# A nanobody on 5-hydroxyisourate hydrolase, one change at a time

The residue to watch on this target is an arginine on a strand, with a histidine on either side of it in the site. Together they make a polar, potentially positive patch. Right beside it lies a greasy strip of isoleucine, leucines and proline, and the chain's C-terminal tail closes off the edge. A binder here has to satisfy both charge and grease within a few residues.

The target is 5-hydroxyisourate hydrolase, an enzyme of urate breakdown, and the binder is a nanobody. Everything that follows, structures and outcomes alike, is computed from predicted interfaces; nothing has been measured.

Target sequence: MKKTASLLMLTTLAFAPAAFSAPAGTLSVHILDQQTGMPPSDVTVTLEKQQQDKWTPIASGKTDHDGRIKSLYPEDQDMQPGVYKVAFKTADYFHGKKLDSFFPEIPVLFTVTRTNEKLHIPLLLSQYGYSTYKGS

Starting nanobody: QVQLQESGGGLVQAGGSLRLSCAASGITSSTYSMAWYRQTPGKQRERIAIIFSDGSTDYVDSVKGRFTISRDDAKNTMYLQMNSLIPEDTAVYYCNLIEIRNSDFETFWGRGTQVTVSS

Backbone model:
């Protein structure tokens, strides 16, 4: 009598989760220090979303050598409609240059009306004044 | 694309006057500002005067009453009249233009012109 051992090999197919990607560059910023005429690098910029009368942290970044953050919103997430706040941490920038800043930070509130709307926020910066507008 | 050329720098005695000019070419936007910056060795470049597209102006305190910025839009040329010069005004003077577009802004610089004020 030959005993045939049936080896049941259970192979589990692991499906790798599909890489979820949001469009890169849905929110960008650009800073110019108008006193030096040069783009400031290493300026911290934070992003928050208003949820139930509270500000929820979304992201933080630092400006590059051109004074830009090219993608402040997380690249792996959809940017949903709502009210957002970008805060430019400009006081630390001026204090590092041994200059005063009238503004502790520069908050910019804006409304997003479409999912993954491409947004750009230019900032023209001085110690005692600034200008900003909706870019593209 | 925008190019800026300064002229009018040189050596001058304290109490004297100079007029700087900056000719601009290649401007594609009707909304732009122009400014004069200066830089001394070992210091950062600093804006001393600005003239906006609406003709309004602003100055740093150290030059108020002595320096006058103006623009001639027909020639796309900016001027800096510098009166009552003092040795502390010795610097390289740079022309600057900020072109403001709906999408973003862009900055342009001249090569600079030396101003030397002897005591």
């Amino acid at each position: 009598m030959k005993k045939t051992a049936s080896l049941l090999m259970l192979t589990t197919l692991a499906f790798a989760p599909a890489a979820f990607s949001a469009p890169a560059g849905t929110l960008s910023v650009h800073i110019l220090d108008q006193q030096t005429g040069m783009p400031p690098s290493d300026v911290t910029v934070t992003l928050e979303k208003q949820q139930q009368d509270k500000w929820t942290p979304i992201a933080s970044g630092k400006t590059d050598h051109d004074g830009r953050i090219k993608s402040l919103y997380p690249e792996d997430q959809d940017m949903q409609p709502g009210v957002y706040k970008v805060a430019f941490k400009t006081a630390d920038y001026f204090h590092g240059k041994k200059l005063d800043s009238f503004f502790p930070e520069i908050p910019v509130l804006f409304t997003v009306t479409r999912t993954n709307e491409k947004l750009h926020i230019p900032l023209l910066l001085s110690q005692y004044g600034y200008s900003t507008y909706k870019g593209s | 694309q925008v190019q800026l050329q300064e002229s009018g720098g040189g050596l001058v005695q304290a109490g004297g006057s100079l007029r700087l000019s900056c000719a601009a070419s290649g401007i594609t936007s009707s909304t732009y500002s122009m400014a004069w910056y200066r830089q001394t060795p070992g210091k950062q470049r600093e804006r001393i005067a600005i003239i906006f597209s609406d003709g309004s102006t602003d100055y740093v305190d150290s030059v108020k009453g002595r320096f006058t910025i103006s623009r001639d839009d027909a020639k796309n040329t900016m001027y800096l009249q510098m009166n009552s010069l003092i040795p502390e005004d010795t610097a390289v003077y740079y022309c600057n233009l900020i072109e403001i577009r709906n999408s973003d802004f862009e900055t342009f610089w001249g090569r600079g012109t030396q101003v030397t004020v002897s005591s």

Numbers simply count along each chain, so they are not standard antibody numbers. The arginine is Arg68, and its neighbours are His30 and His120. In the starting model, the nanobody's third loop, CDR3, does most of the work. Its Asp104 forms a salt bridge with Arg68 and hydrogen bonds to both histidines, while its Phe105 packs on His30, Ile31, Leu32, Pro122 and Leu124. Framework residues Tyr37, Gln44, Arg47 and Trp109 hold the flank around target residues Gln34 to Gly37 and Lys97. Each mutant below is compared with the baseline, the best design so far.

## 1. N102D

The first mutant changes Asn102, in CDR3, to aspartate. It comes out ahead in the prediction and becomes the baseline. Both side chains sit at the fringe of the target's tail, making only marginal contact with Tyr133, Lys134, Gly135 and Ser136. What differs is charge: a negative side chain near Lys134 probably suits this edge better than a neutral one.

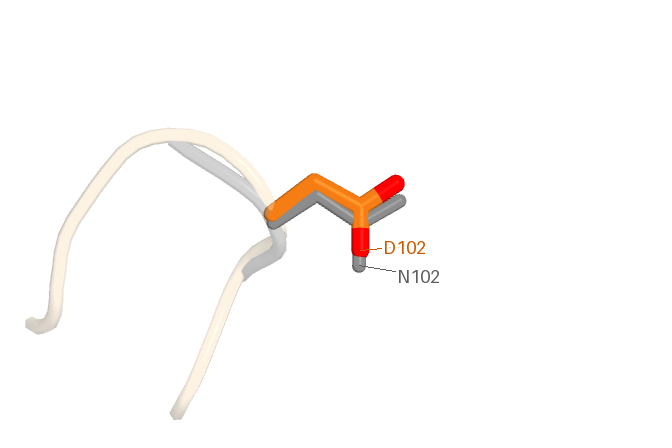
Close-up of N102D, with the old side chain gray and the new one orange; target residues would be blue, but none is close enough to be drawn. Throughout, dashed lines are the polar contacts of just the one model drawn; a bond that most other predictions lack is treated as absent in the text.

## 2. I98V and F105P

This mutant carries two CDR3 changes, Ile98 to valine and Phe105 to proline. The modelled interface deteriorates badly, so the baseline stays. Val98 still packs on the target's Leu32, as Ile98 does. Pro105 keeps only Pro122 and Leu124, and its backbone hydrogen bond to Tyr133 is gone. Nearby, Arg101 and Ser103 lose backbone hydrogen bonds to the tail, and Asp104 no longer packs on His30, though Ser103 gains packing on Gly135 and Ser136. The lost aromatic bulk at 105 is the likelier problem, but the pair was tested together.

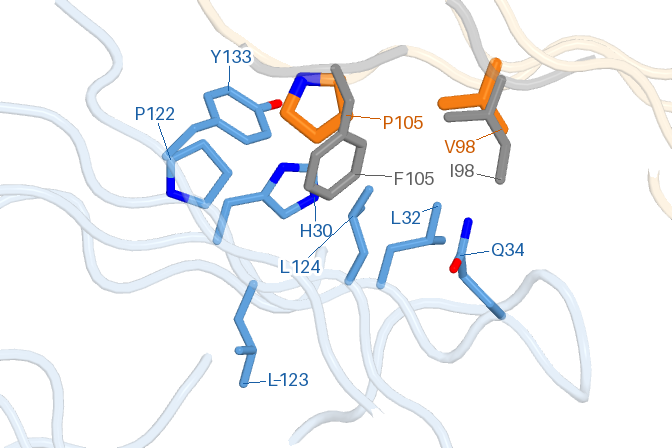
Close-up of I98V and F105P, with target residues His30, Leu32, Gln34, Pro122, Leu123, Leu124 and Tyr133.

## 3. D104T

Here Asp104, the CDR3 residue facing Arg68, becomes threonine. The change is predicted to destabilize the complex severely, and the baseline stays. Asp104 brings the salt bridge, hydrogen bonds and packing to His30 and His120, and a backbone hydrogen bond to Tyr133. The model does not place the threonine mutant reliably enough to read its contacts. Threonine is polar but uncharged, so it cannot replace the salt bridge, which probably accounts for much of the loss.

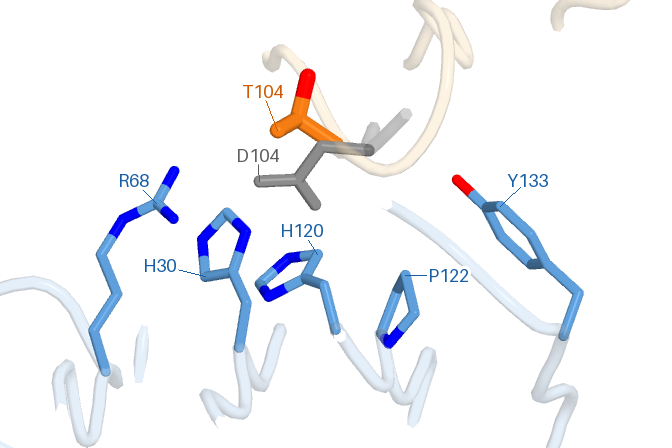
Close-up of D104T, the mutant laid onto the earlier design's pose, with target residues His30, Arg68, His120, Pro122 and Tyr133.

## 4. S103Y and F105H

Two CDR3 changes arrive together: Ser103 to tyrosine and Phe105 to histidine. The mutant falls far behind in the prediction, and the baseline is kept. Ser103 starts with a backbone-to-backbone hydrogen bond to the target's Ser136, and Phe105 with its broad greasy packing. Neither replacement has a dependable modelled position. Histidine is more polar than phenylalanine, a plausible handicap against leucine and proline, but the large tyrosine could be equally to blame.

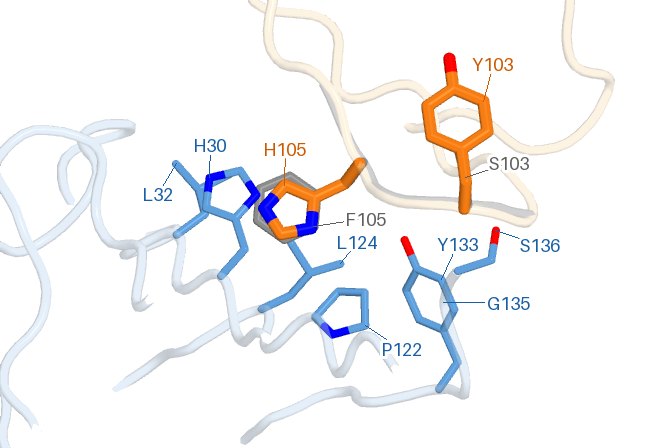
Close-up of S103Y and F105H, with target residues His30, Leu32, Pro122, Leu124, Tyr133, Gly135 and Ser136.

## 5. D104L

Asp104 changes again, this time to leucine. Binding is predicted to diminish sharply, and the baseline holds. Leucine is close to aspartate in size but has neither charge nor polarity, so the salt bridge to Arg68 and the side chain's hydrogen bonds to the histidines have no substitute. The new contacts cannot be read with confidence, but the missing charge is a reasonable explanation.

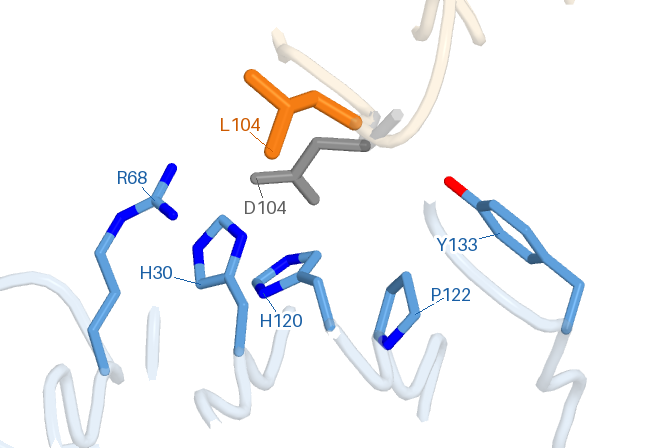
Close-up of D104L, with target residues His30, Arg68, His120, Pro122 and Tyr133.

## 6. S29I

This mutant moves to CDR1, where Ser29 becomes isoleucine. It is predicted to boost binding and is the new baseline. Yet neither side chain holds a steady contact with the target. The one recorded gain is elsewhere: Ile100, in CDR3, now packs on Leu124 as well as Tyr133. The contacts do not show how a change at 29 would bring that about.

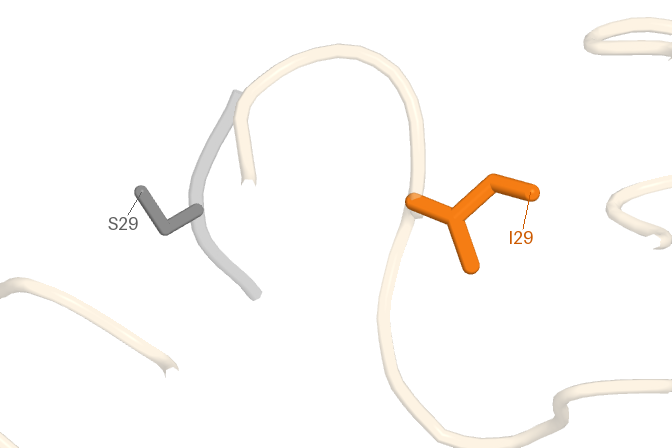
Close-up of S29I, the old binder laid onto the new pose, with no target residue close enough to be drawn.

## 7. D102W

Position 102 returns, with the aspartate from the first mutant now changed to tryptophan. The mutant comes out behind in the prediction, so Asp102 stays. Tryptophan grazes the same four tail residues, Tyr133 to Ser136, without settling firmly on any. It gives up the negative charge near Lys134 and adds bulk, and the lost charge fits the earlier gain from asparagine to aspartate.

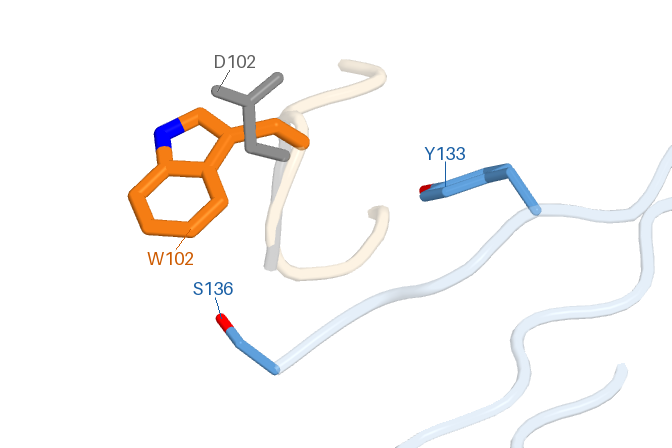
Close-up of D102W, with target residues Tyr133 and Ser136.

## 8. F105V and T107V

Two CDR3 residues both become valine: Phe105 and Thr107. The modelled interface deteriorates greatly, and the baseline is unchanged. Before the change, Phe105 covers the strip from His30 to Leu124, and Thr107 packs on Leu32. Afterwards neither valine has a trustworthy pose. Valine is greasy but much smaller than phenylalanine, so too little bulk at 105 is a likely cause, although this mutant alone cannot clear T107V.

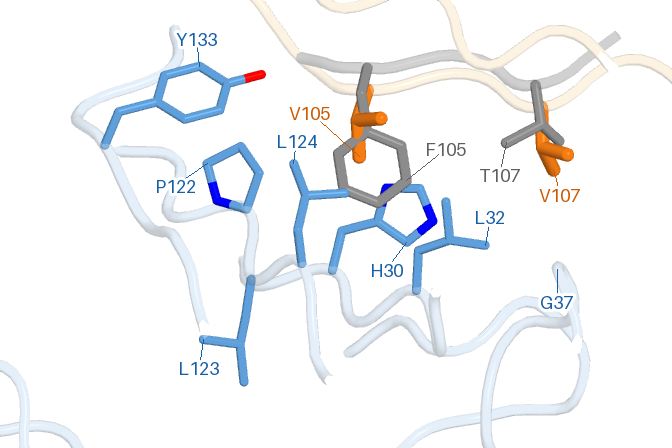
Close-up of F105V and T107V, with target residues His30, Leu32, Gly37, Pro122, Leu123, Leu124 and Tyr133.

## 9. R101T and T107V

T107V comes back, now paired with Arg101 to threonine, also in CDR3. This mutant is predicted to stabilize the complex, and both changes enter the baseline. Thr101 keeps the backbone hydrogen bond to Tyr133, which does not depend on the arginine side chain. Val107 keeps the packing on Leu32, where a greasy side chain plausibly suits a greasy neighbour. Ser103 also gains packing on Ser136. The credit cannot be divided between the two, but T107V is evidently tolerable in this company.

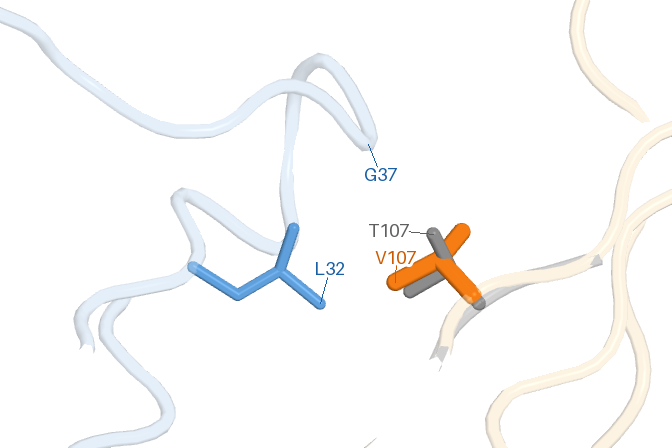
Close-up of T107V, with target residues Leu32 and Gly37.

## 10. I98L and D102E

Ile98 changes to leucine and Asp102 to glutamate, both in CDR3. The mutant comes out ahead in the prediction, and both changes are carried forward. Leu98 still packs on Leu32 and now reaches Leu124 too. Glu102 stays at the fringe of the tail and keeps the negative charge. Trp109, in the framework, adds packing on Met38. The extra greasy contact may help, but the two changes are not separated.

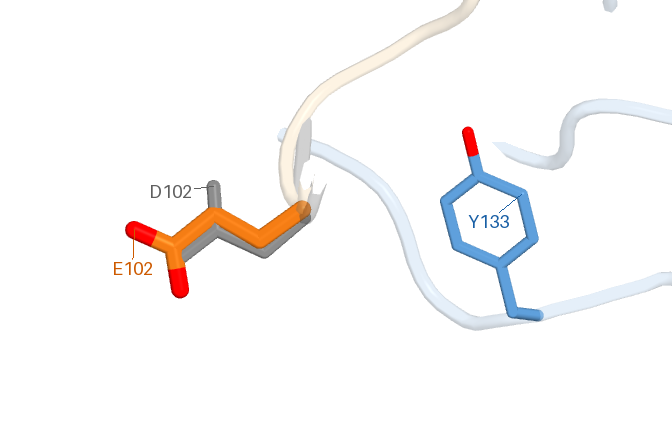
Close-up of D102E, with target residue Tyr133.

## 11. T31N

In CDR1, Thr31 becomes asparagine. The prediction barely moves, and the baseline stays. Neither side chain has a steady contact with the target, and one small polar residue replaces another, so a flat result is unsurprising.

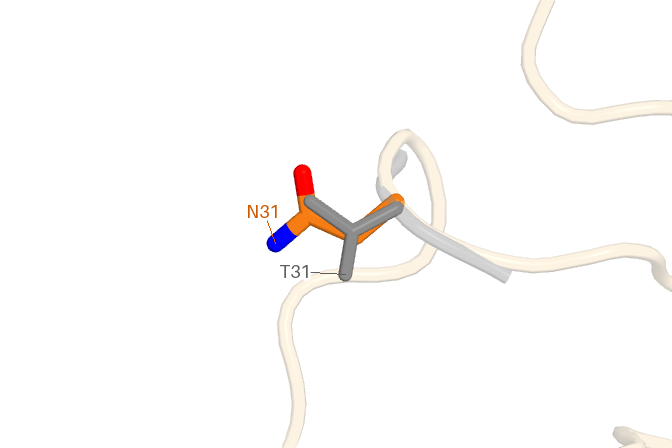
Close-up of T31N, with no target residue close enough to be drawn.

## 12. S103D

Ser103, next to the tail, becomes aspartate. The mutant is predicted to bind about as well as the baseline, which is retained. Asp103 keeps the backbone-to-backbone hydrogen bond and the packing on Ser136, and adds another hydrogen bond to that same residue. The contacts do not explain why this addition brings no predicted gain.

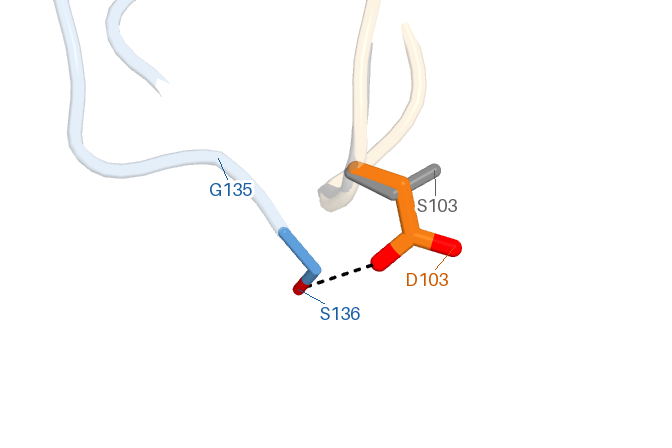
Close-up of S103D, with target residues Gly135 and Ser136.

## 13. F105L

Phe105 changes on its own, to leucine. The mutant is predicted to diminish binding, and phenylalanine stays. Leu105 packs on Pro122, Leu124 and Tyr133 but gives up His30, Ile31 and Leu32, while neighbouring Leu98 loses Leu32. Leucine is greasy but smaller and not aromatic, so it probably covers too little of the strip.

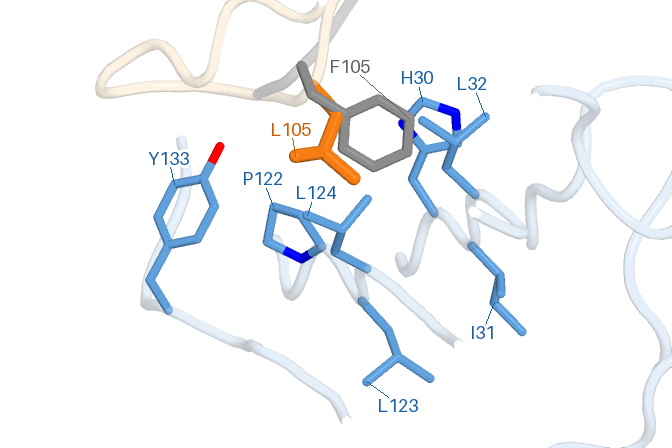
Close-up of F105L, with target residues His30, Ile31, Leu32, Pro122, Leu123, Leu124 and Tyr133.

## 14. L98F

Leu98, now in the baseline, becomes phenylalanine. The complex is predicted to be strongly destabilized, and the baseline stands. Phe98 keeps Leu32 but loses Leu124. In the framework, Tyr37 loses its hydrogen bond to the backbone of Gln34, and Arg47 its backbone pairing with Gln35. Gln44 gains packing on Thr36, and Trp109 a hydrogen bond to the backbone of Gly37. The larger ring may simply be too big here.

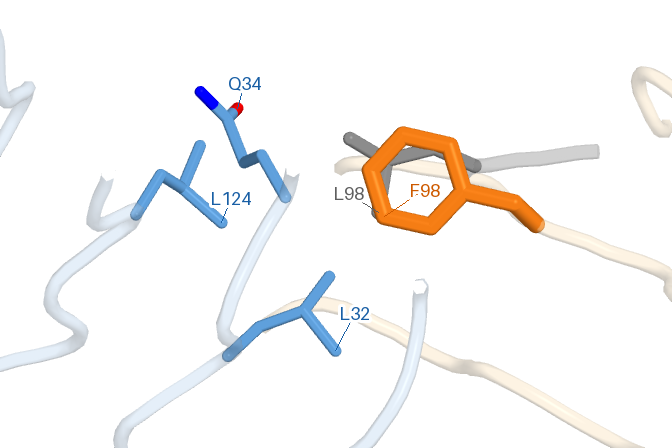
Close-up of L98F, with target residues Leu32, Gln34 and Leu124.

## 15. D104E

Asp104 becomes glutamate, which keeps the charge and lengthens the side chain. The mutant comes out behind in the prediction, and aspartate remains. Every listed contact survives, including the salt bridge to Arg68 and the hydrogen bonds to both histidines. The contacts therefore do not explain the drop; the extra length may fit less comfortably.

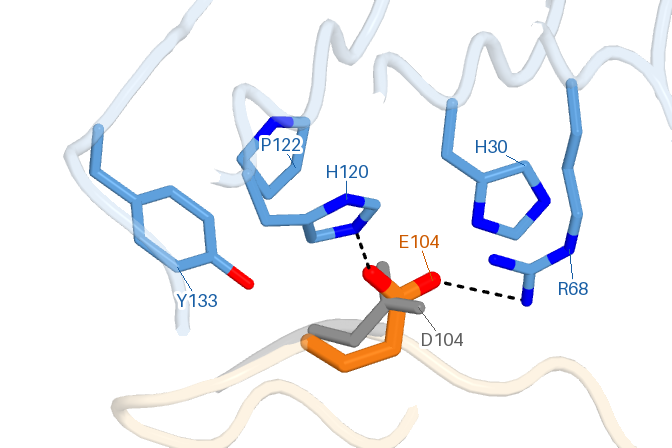
Close-up of D104E, with target residues His30, Arg68, His120, Pro122 and Tyr133.

## 16. F105S

Phe105 becomes serine, small and polar. The modelled interface deteriorates heavily, and the baseline survives. Ser105 gains hydrogen bonds to His30 and His120, backbone hydrogen bonds to Arg68 and His120, and packing on His120. Elsewhere, Glu106 forms a salt bridge with Arg68, and Arg47 a hydrogen bond with Gln34. Against that, the greasy packing at 105 vanishes, Thr101 loses its backbone hydrogen bond to Tyr133, and Ser103 loses its contacts with Ser136. New polar contacts apparently do not make up for the missing bulk.

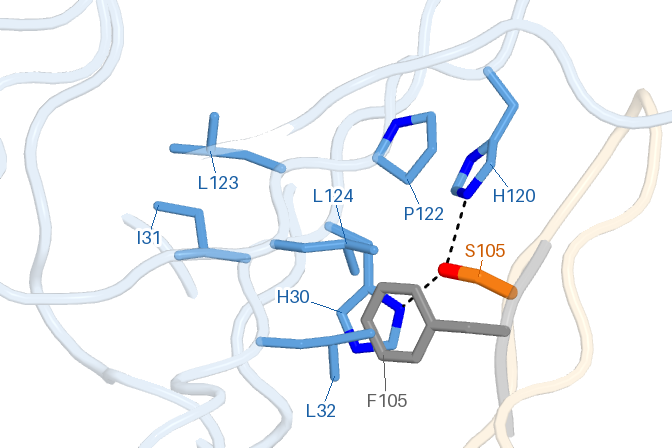
Close-up of F105S, with target residues His30, Ile31, Leu32, His120, Pro122, Leu123 and Leu124.

## What this target wants

The best design is the baseline set by I98L and D102E. It differs from the start by S29I, I98L, N102E, R101T and T107V, and is predicted to bind far better.

Final nanobody: QVQLQESGGGLVQAGGSLRLSCAASGITISTYSMAWYRQTPGKQRERIAIIFSDGSTDYVDSVKGRFTISRDDAKNTMYLQMNSLIPEDTAVYYCNLLEITESDFEVFWGRGTQVTVSS

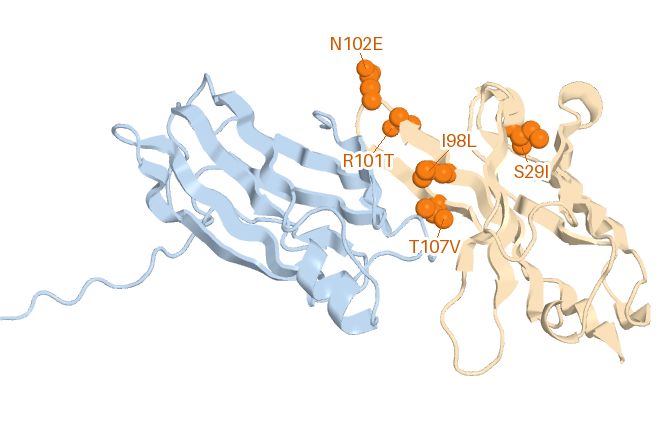
The whole final complex, target pale blue and binder pale orange, with the side chains that differ from the start as orange spheres.

The predictions favor an aspartate at 104, facing Arg68, His30 and His120. Neutral threonine and leucine fare far worse there, and even glutamate loses ground, so both charge and size seem to matter.

At 105 they favor phenylalanine, large and greasy, over the strip from His30 to Leu124. Leucine and serine, each tested alone, fall behind; proline, histidine and valine do too, though each came with a second change.

At 98, a mid-sized greasy residue looks best. Leucine arrives in a winning pair, while phenylalanine alone is strongly disfavored. At 102, near Lys134, a negative side chain is favored: aspartate gains alone, glutamate gains alongside I98L, and tryptophan loses. Valine at 107 suits Leu32 in one pair and fails in another that also removes Phe105, so its own effect stays uncertain.

At 101 and 103, the backbone hydrogen bonds to Tyr133 and Ser136 are worth preserving. Threonine is acceptable at 101 in its pair, and aspartate at 103 changes little. The framework contacts from Tyr37, Gln44, Arg47 and Trp109 were never changed directly, so keeping them is the cautious choice. S29I is a reminder that a predicted gain can come from a residue with no steady contact at all.